# Fitting an antibody to excinuclease ABC subunit C

How do you grip a surface that mixes charges, aromatic rings and exposed loops? On bacterial excinuclease ABC subunit C, a DNA repair protein, our site puts glutamates and aspartate close to lysines, with tyrosines among them. An antibody Fv must accommodate all these chemistries at once.

The target, possibly one domain of the full protein: MFHVYLLRSCIHPQMTYIGFTTKDVSKRIAEHNRKLTKTTAPHIPWKVEVVVSFADRKRAEDFEYYLKAGSGYVFAKRHFWSENPGPTKLAK

The starting Fv: VH: EVQLVESGGGLVQPGRSLRLSCAASGFTFSRYSMHWARQVPGKGLEWVSGIMHPLNKIEYADSVKGRFAMSRDNAKNSLYLEMNSLRTEDTALYYCAKDGFKSGSSSHLGLLVWGQGTTVTVSS VL: DIQMTQSPSSLSASVGDRVTITCRASQSVEFFLSWYQQKPGKAPKLLINSASNLQSGVPPWFSGSGSGTDFTLTISSLQPEDFATYYCQQSFSAPYTFGQGTKVEIK

In silico complex, binder last:
Amino acid sequence: MFHVYLLRSCIHPQMTYIGFTTKDVSKRIAEHNRKLTKTTAPHIPWKVEVVVSFADRKRAEDFEYYLKAGSGYVFAKRHFWSENPGPTKLAK
Amino acid sequence: EVQLVESGGGLVQPGRSLRLSCAASGFTFSRYSMHWARQVPGKGLEWVSGIMHPLNKIEYADSVKGRFAMSRDNAKNSLYLEMNSLRTEDTALYYCAKDGFKSGSSSHLGLLVWGQGTTVTVSS
Amino acid sequence: DIQMTQSPSSLSASVGDRVTITCRASQSVEFFLSWYQQKPGKAPKLLINSASNLQSGVPPWFSGSGSGTDFTLTISSLQPEDFATYYCQQSFSAPYTFGQGTKVEIK
């Protein structure tokens, strides 16, 4: 199974993260919360708001990308996020 | 190092066709949205078209819709713009640009890397 | 289509001045707005994405703010190398339109 997951920072509620994993989602979130991902480390701990699981890898990757684009961002605001996401800085 | 190199510009008569190419290197080409933009000498920037990862949906500016066809060849790391029924108004410096979309962020989109441009002149 | 209107179209300023450039969208673009710098004879350079995110290597005297329809690029202390034309671009909905540009000249 291929998972798209949506996270919210517990300490910076405007900070959100959208990720993709083939791993157990609980294990992947634990990796984030152990500072194992550069982008998410400054805002730990993270909690899960939504997980969407796909049988097809391409469908999962396409959905991850869709949620980050303009119309997909609006869809996620309306249907997924419990609070509106804030802008995030691009990391080097 | 990310590089984009445009080619295929030149002088053509109105009503004719021209095909622009953009050779990309230094990144996983197939994983990024790519764009064409243009700039009329002495004027501002105009977005022309984009091929949007992951759906590979192609979008065009109204001024070129129906006349221009954008495509990509991931095996050759190349982006193309086929320009048909050219008009004098299409005279510009044409840029290829890589989107800066970043996995894992809800913020995205900006033309992060630009080529040097290739000049198209449409004149009788 | 979303129209992007920049103000002013040009300005002259002295080294050390605070410069403010505005960009207004004809409808909400949320925070999907980028700022570019273009020097004569060069390709545009992305300065800011998502309204306020400075790109790596951009001097700290640049900042961006705003959301929805009203956006601002601020140069807190203008340097000689900041002589350029500045463009905003929305990336919310295709076509991804640019503003008309603001030319900044050093007195």

Every structure and outcome here is a computed prediction, untested by experiment. Binder residues carry HC (heavy chain) or LC (light chain), and unprefixed residues are the target's. Numbering runs sequentially along each chain, without an antibody numbering scheme. Each trial is compared with the reference, the best design so far.

## 1. HC Pro54Val

Q: Does HC Pro54Val gain or lose predicted affinity?

A: Neither; it is about conserved. In CDR-H2, proline rests against Asp62. Valine touches Glu61 too, but the pose shifts and LC Phe31 leaves Pro87. Either small nonpolar side chain seems acceptable, and proline stays.

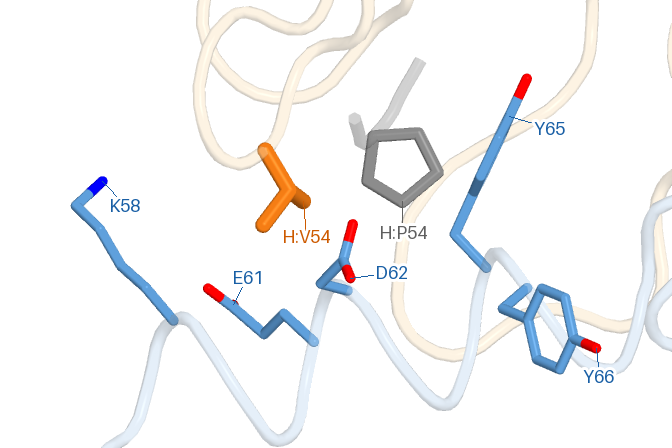
HC Pro54Val near Glu61, Asp62 and Tyr65, with the old side chain gray, the new one orange and target residues blue. These views use one predicted model apiece and draw its polar contacts as dashes; the discussion ignores those that don't recur across predictions.

## 2. HC Ser105Asn

Q: Does HC Ser105Asn improve complementarity with the target?

A: No, predicted binding is essentially unchanged. This CDR-H3 serine only grazes Ile18, Lys68 and Thr88. Asparagine brushes a wider patch, including Tyr17 and Thr39, but its amide finds no steady partner. Serine stays.

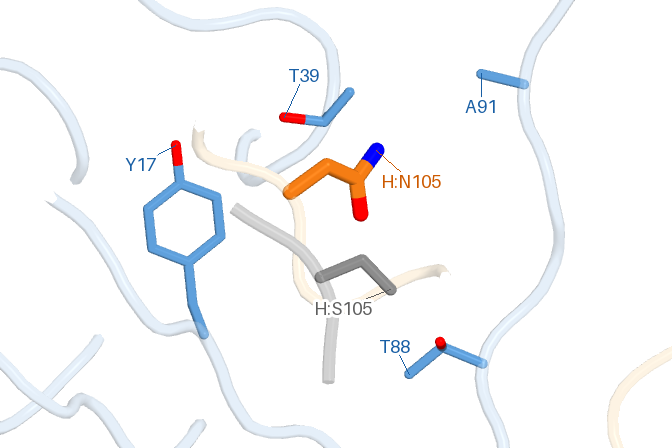
HC Ser105Asn with Tyr17, Thr39, Thr88 and Ala91.

## 3. HC Ser106Asp + LC Asn49Gln

Q: Does HC Ser106Asp + LC Asn49Gln outperform the reference?

A: No, it is predicted to bind worse. The CDR-H3 serine lies loosely by Lys68, Tyr73 and Thr88, and the framework asparagine leans on Leu90. With an added negative charge and a longer amide, the variant cannot be placed reliably, so contacts cannot apportion blame. Both swaps are dropped.

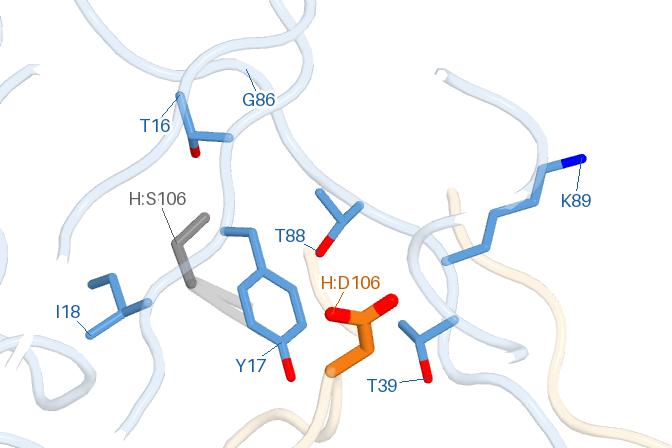
HC Ser106Asp laid onto the earlier pose, near Tyr17, Thr39 and Thr88.

## 4. HC Ser103Arg

Q: Would HC Ser103Arg make a stronger or weaker candidate?

A: Stronger, the prediction suggests. In CDR-H3, serine hydrogen-bonds to Glu64. Arginine forms salt bridges with Glu61 and Glu64 and lies against Phe20, while LC Ser50 gains a hydrogen bond to the Thr88 backbone. A long, positive side chain seems to suit this acidic patch, despite the target's Arg57 nearby. This becomes the reference.

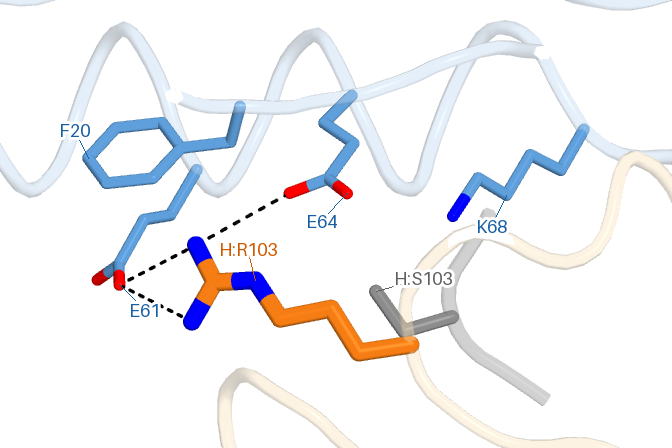
HC Ser103Arg with Phe20, Glu61 and Glu64.

## 5. HC Gly100Leu + HC Arg103Val

Q: Does HC Gly100Leu + HC Arg103Val gain or lose affinity?

A: It loses predicted affinity. Both positions are in CDR-H3. Glycine skims Leu90 and Ala91, whereas leucine finds no lasting contact. Valine touches Glu61 but gives up arginine's salt bridges and Phe20 contact, and the pose shifts. Lost charge is a plausible cause, though leucine could also disturb the loop. Neither is kept.

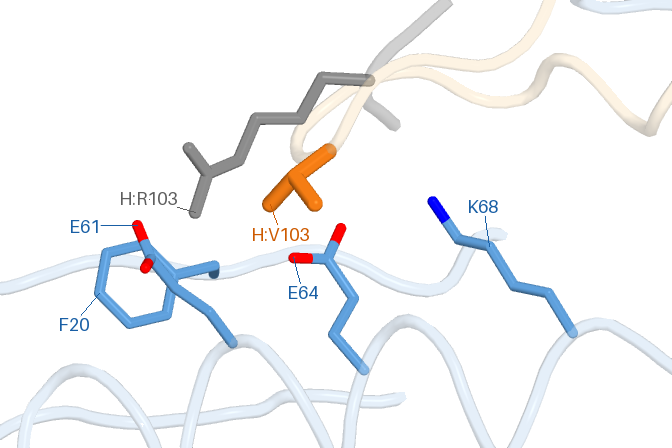
HC Arg103Val with Phe20, Glu61 and Glu64.

## 6. HC Ser106Pro

Q: Does HC Ser106Pro improve the fit?

A: No, modelled binding stays about level. In the current reference, this serine hydrogen-bonds to Thr88. Proline has no hydroxyl and merely brushes Thr16 and Lys68. HC Ser107, LC Ser50 and LC Asn53 also lose their bonds to Thr88, suggesting that this network is dispensable. The reference stands.

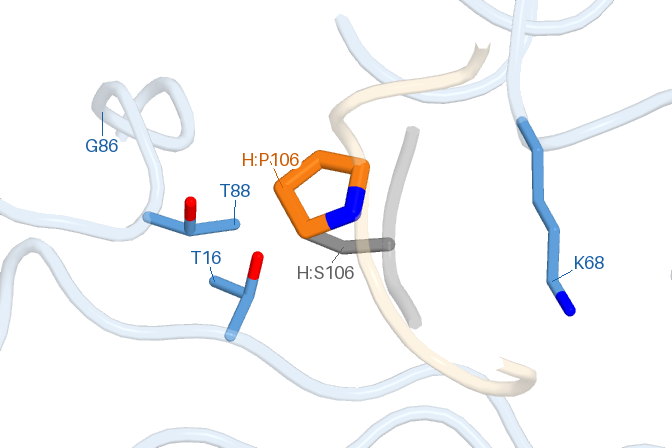
HC Ser106Pro with Thr16, Lys68 and Thr88.

## 7. HC Lys57Arg

Q: Does HC Lys57Arg outperform the reference at binding?

A: No, they are predicted to perform alike. The CDR-H2 lysine hardly reaches Tyr65, while arginine makes a salt bridge with Asp62. However, HC Ser107 lets go of Thr88 and HC His108 of Ala69. A new ion pair need not bring a net gain, and lysine stays.

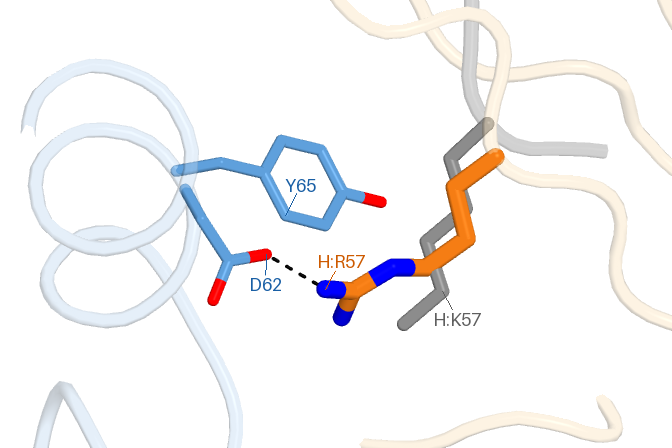
HC Lys57Arg with Asp62 and Tyr65.

## 8. HC Arg103Leu + LC Phe31Leu

Q: Would HC Arg103Leu + LC Phe31Leu be a stronger or weaker binder?

A: Weaker, by prediction. The HC leucine rests on Glu64 but cannot pair with its charge. In CDR-L1, phenylalanine covers Tyr73, Gly86 and Pro87, whereas leucine only skims Tyr73 and Pro85. Losing either the charge or the broad ring could hurt, and both swaps are discarded.

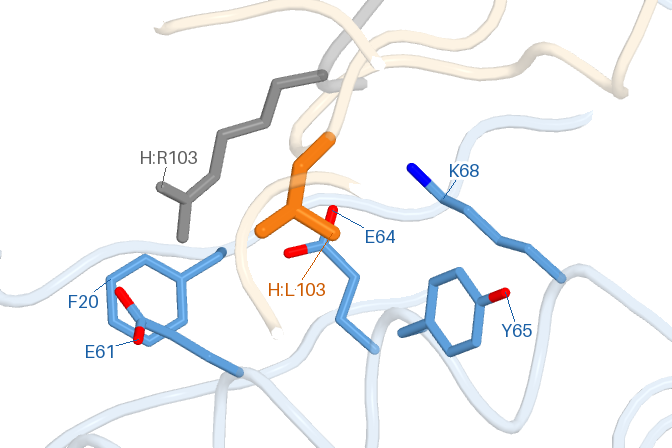
HC Arg103Leu with Phe20, Glu61 and Glu64.

## 9. HC Arg103Asn + LC Ser50Ile

Q: Does HC Arg103Asn + LC Ser50Ile gain or lose affinity?

A: It loses a great deal of predicted affinity. Asparagine lacks arginine's reach and charge. In CDR-L2, isoleucine replaces a small serine that sits against Pro87 and hydrogen-bonds to the Thr88 backbone. No dependable pose emerges to distinguish these effects, and neither swap survives.

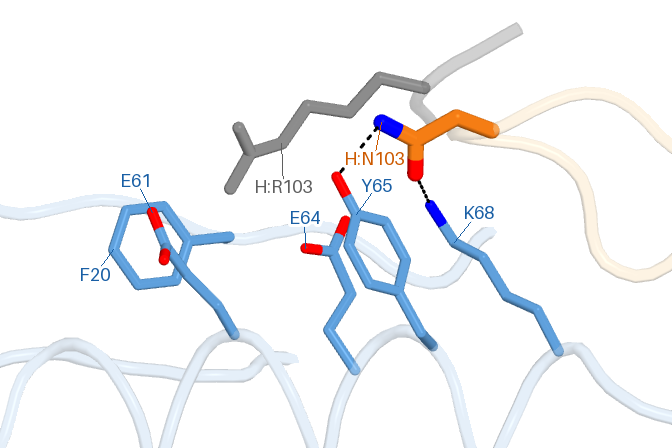
HC Arg103Asn with Phe20, Glu61 and Glu64.

## 10. HC Arg103Phe + LC Glu30Gln

Q: Does HC Arg103Phe + LC Glu30Gln improve complementarity?

A: No, predicted binding worsens sharply. The CDR-L1 glutamate lies against Tyr73 and pairs with Lys77. The swaps neutralize both it and the arginine facing Glu61 and Glu64. That may remove charge matching on both chains, but the variant's pose is too uncertain to tell. Both are rejected.

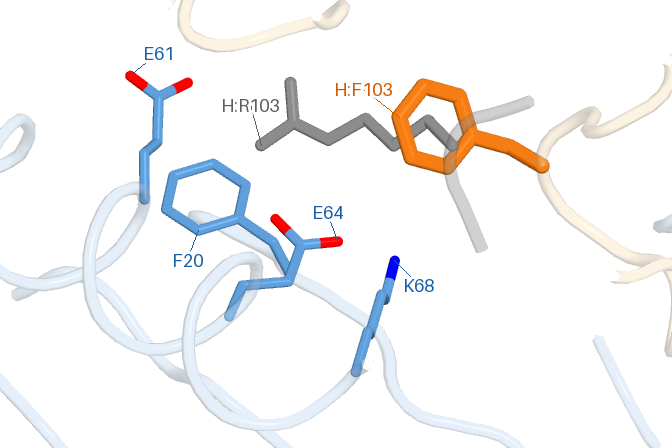
HC Arg103Phe laid onto the earlier pose, near Phe20, Glu61 and Glu64.

## 11. LC Leu54Lys

Q: Does LC Leu54Lys outperform the reference?

A: No, computed binding is similar. Neither side chain at this CDR-L2 position keeps contact with the target, so the added charge has no evident partner. Contacts with Thr88 and Ala69 slip elsewhere at little apparent cost. Leucine stays.

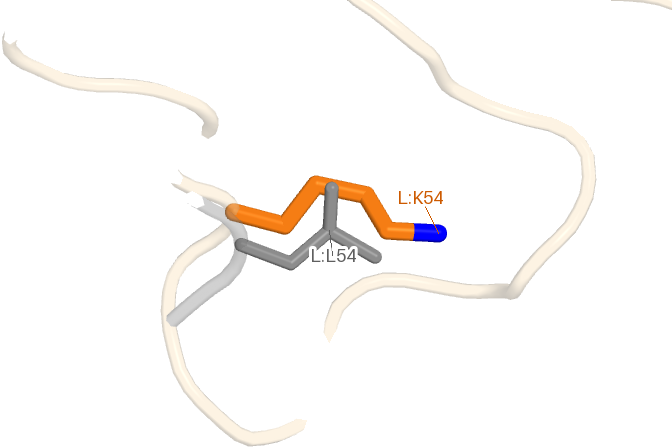
LC Leu54Lys, with no target residue close enough to draw.

## 12. HC Arg103Lys

Q: Would HC Arg103Lys be a stronger or weaker candidate?

A: Neither; predicted binding is about equivalent. Lysine settles against Thr39 without arginine's salt bridges or Phe20 contact. Other contacts rearrange, with HC Phe101 gaining a backbone hydrogen bond to Ala91. Length and positive charge may therefore matter more than any particular ion pair. Arginine stays.

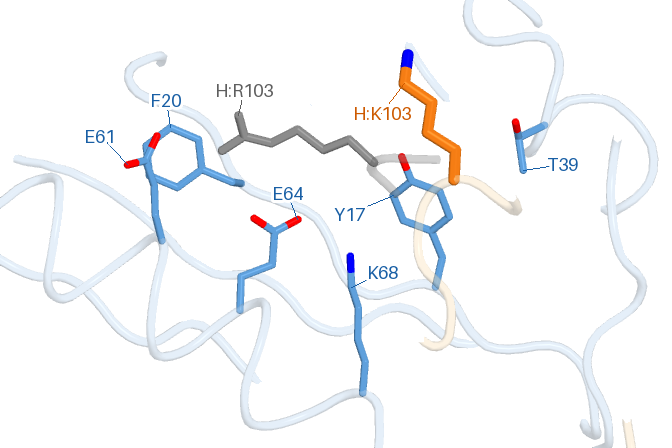
HC Arg103Lys with Phe20, Thr39, Glu61 and Glu64.

## 13. HC His108Phe

Q: Does HC His108Phe gain or lose affinity?

A: It is predicted to lose heavily. This CDR-H3 histidine nestles against Tyr65 and Ala69. Phenylalanine holds no steady contact, and LC Ser50 loses Pro87 and Thr88. The larger, nonpolar ring seems unable to take over histidine's packing in this pose, so histidine stays.

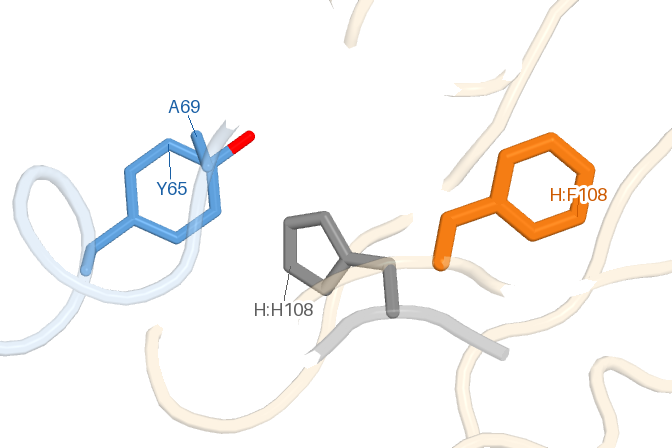
HC His108Phe with Tyr65 and Ala69.

## 14. LC Asn53His + LC Phe92His

Q: Does LC Asn53His + LC Phe92His improve the interface?

A: No, modelled binding worsens. In CDR-L2, histidine keeps asparagine's contact with Lys89 but loses its hydrogen bond to the Thr88 backbone. In CDR-L3, phenylalanine lies on Gly70 and Val74, with a backbone bond to Gly70; the more polar histidine only grazes them. The pose also shifts, leaving the cause unresolved. Neither swap is kept.

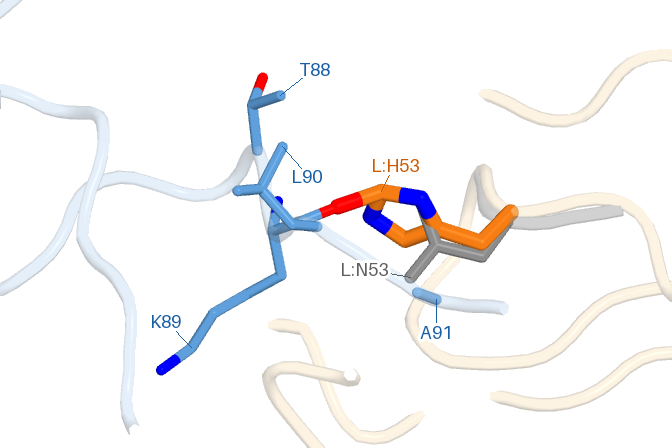
LC Asn53His near Thr88, Lys89 and Leu90, with the old binder laid onto the new pose.

## 15. HC Tyr32Arg

Q: Does HC Tyr32Arg outperform the reference?

A: Yes, it is predicted to bind better. The CDR-H1 tyrosine has no stable contact, and arginine itself only brushes Tyr65. But the pose shifts: neighboring HC Arg31 forms salt bridges with Glu61 and Asp62, and the HC Ser33 backbone hydrogen-bonds to Tyr65. Meanwhile, HC Met52 leaves Tyr65 and HC Leu55 leaves the acidic pair. The benefit looks indirect, coming from CDR-H1 engaging the helix. This is the new reference.

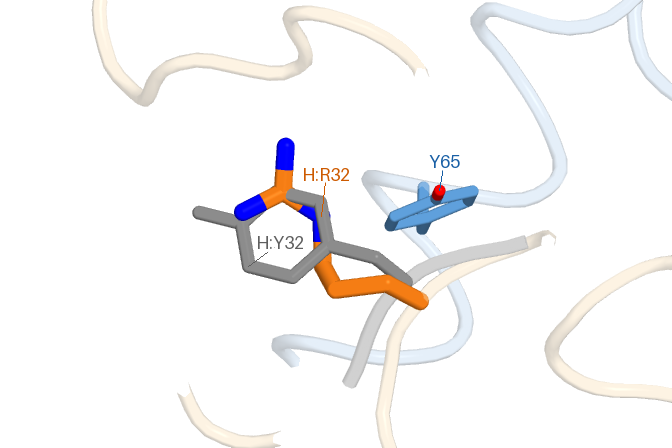
HC Tyr32Arg beside Tyr65, with the old binder laid onto the new pose.

## 16. HC Arg103Phe

Q: Would HC Arg103Phe alone be a stronger or weaker candidate?

A: Much weaker, the prediction indicates. Arginine lies against Phe20 and pairs with Glu61 and Glu64. Phenylalanine barely reaches Glu64 and Lys68, and the pose moves. With no second swap involved, this is direct evidence that a neutral ring substitutes poorly for the flexible, positive side chain. Arginine remains.

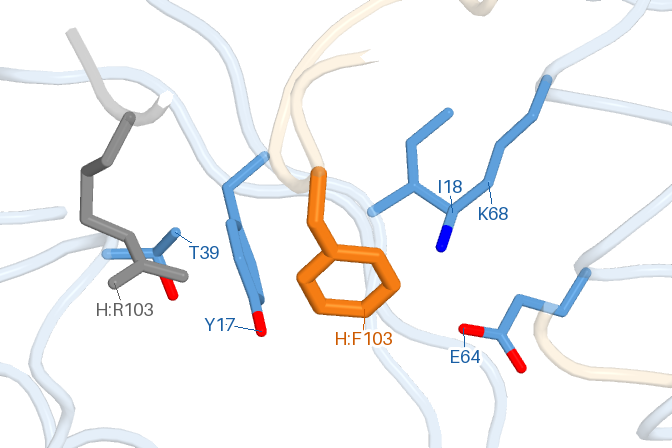
HC Arg103Phe near Glu64 and Lys68, with the old binder laid onto the new pose.

## 17. HC His108Phe

Q: On the current reference, does HC His108Phe gain or lose affinity?

A: Neither; predicted affinity is roughly conserved. Histidine now rests on Lys68, which phenylalanine just brushes, and LC Phe92 loses its Gly70 contact. Unlike in trial 13, histidine has no packing on Tyr65 and Ala69 to give up, which may explain the tolerance. A swap's cost can depend on its background. Histidine is retained.

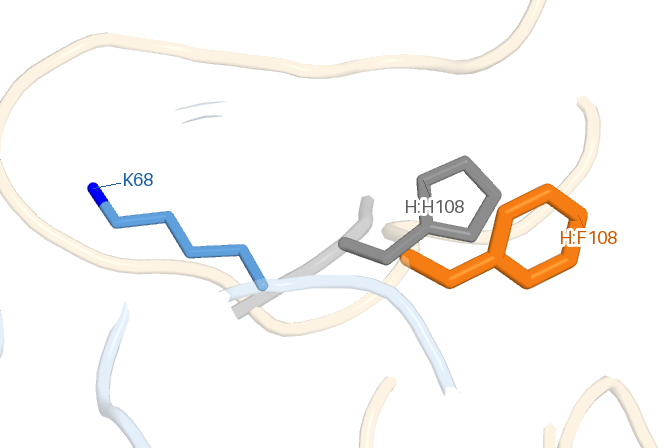
HC His108Phe beside Lys68.

## 18. HC Ser106Tyr + LC Phe92Leu

Q: Does HC Ser106Tyr + LC Phe92Leu improve complementarity?

A: Yes, predicted binding improves. Serine touches Tyr17, whereas tyrosine spreads across Met15, Tyr17 and Thr39 and hydrogen-bonds to the Thr39 backbone. The LC leucine keeps phenylalanine's contact with Gly70 but gives up Tyr73 and Val74. Elsewhere, HC His53 meets Asp62 and the HC Gly104 backbone bonds to Thr39. Tyrosine's broad ring and polar tip offer a plausible explanation, but neither swap is tested alone. Both are carried forward.

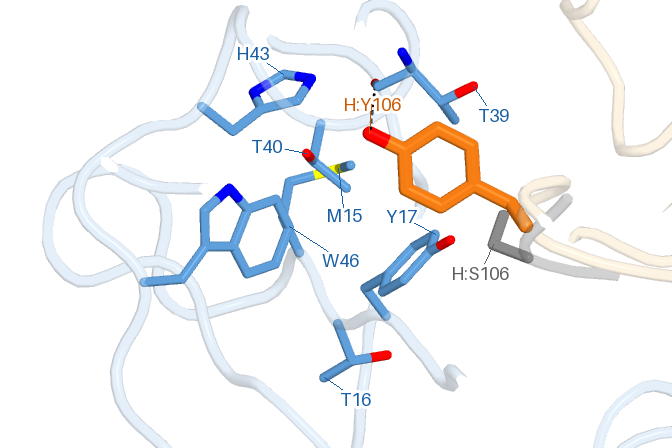
HC Ser106Tyr with Met15, Tyr17 and Thr39.

## The resulting design

The best design carries HC Tyr32Arg + HC Ser103Arg + HC Ser106Tyr + LC Phe92Leu. It is predicted to bind far better than the start, with a confidently modelled interface.

Its sequence: VH: EVQLVESGGGLVQPGRSLRLSCAASGFTFSRRSMHWARQVPGKGLEWVSGIMHPLNKIEYADSVKGRFAMSRDNAKNSLYLEMNSLRTEDTALYYCAKDGFKRGSYSHLGLLVWGQGTTVTVSS VL: DIQMTQSPSSLSASVGDRVTITCRASQSVEFFLSWYQQKPGKAPKLLINSASNLQSGVPPWFSGSGSGTDFTLTISSLQPEDFATYYCQQSLSAPYTFGQGTKVEIK

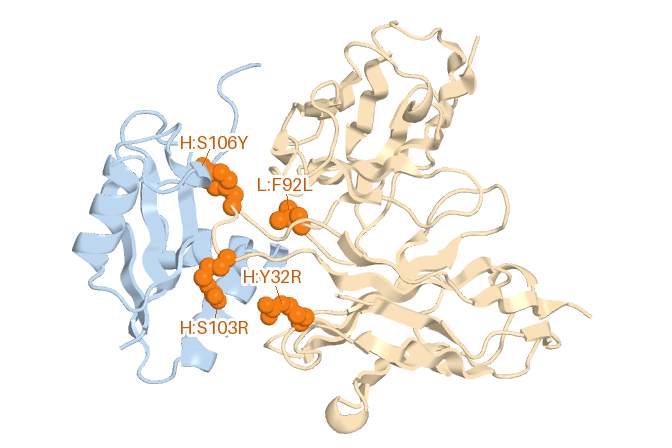
The final complex, with the target pale blue, the binder pale orange and side chains that differ from the start as orange spheres.

## What this target wants

The predictions favor positive charge facing Glu61, Asp62 and Glu64. HC position 103 does best with a long, basic side chain: arginine, or lysine about equally. Arginine at HC 32 appears to help by bringing HC Arg31 to the same acidic patch.

Next door, Tyr65 is surrounded by HC Arg32, Ser33, His53, Asp99, Phe101 and His108, which mix packing with hydrogen bonds. Tyrosine at HC 106, favored together with leucine at LC 92, extends the interface to Met15, Tyr17 and Thr39. On the light chain, the modelled interface puts the rings of LC Phe31 and LC Phe32 against Tyr73 and the acid of LC Glu30 against Lys77, though none is tested alone.

The predictions argue against neutral replacements for HC Arg103, most clearly phenylalanine, and for caution with HC His108 when it packs on Tyr65 and Ala69. They give little reason to preserve every hydrogen bond to Thr88, or to add charge where no target residue is in reach.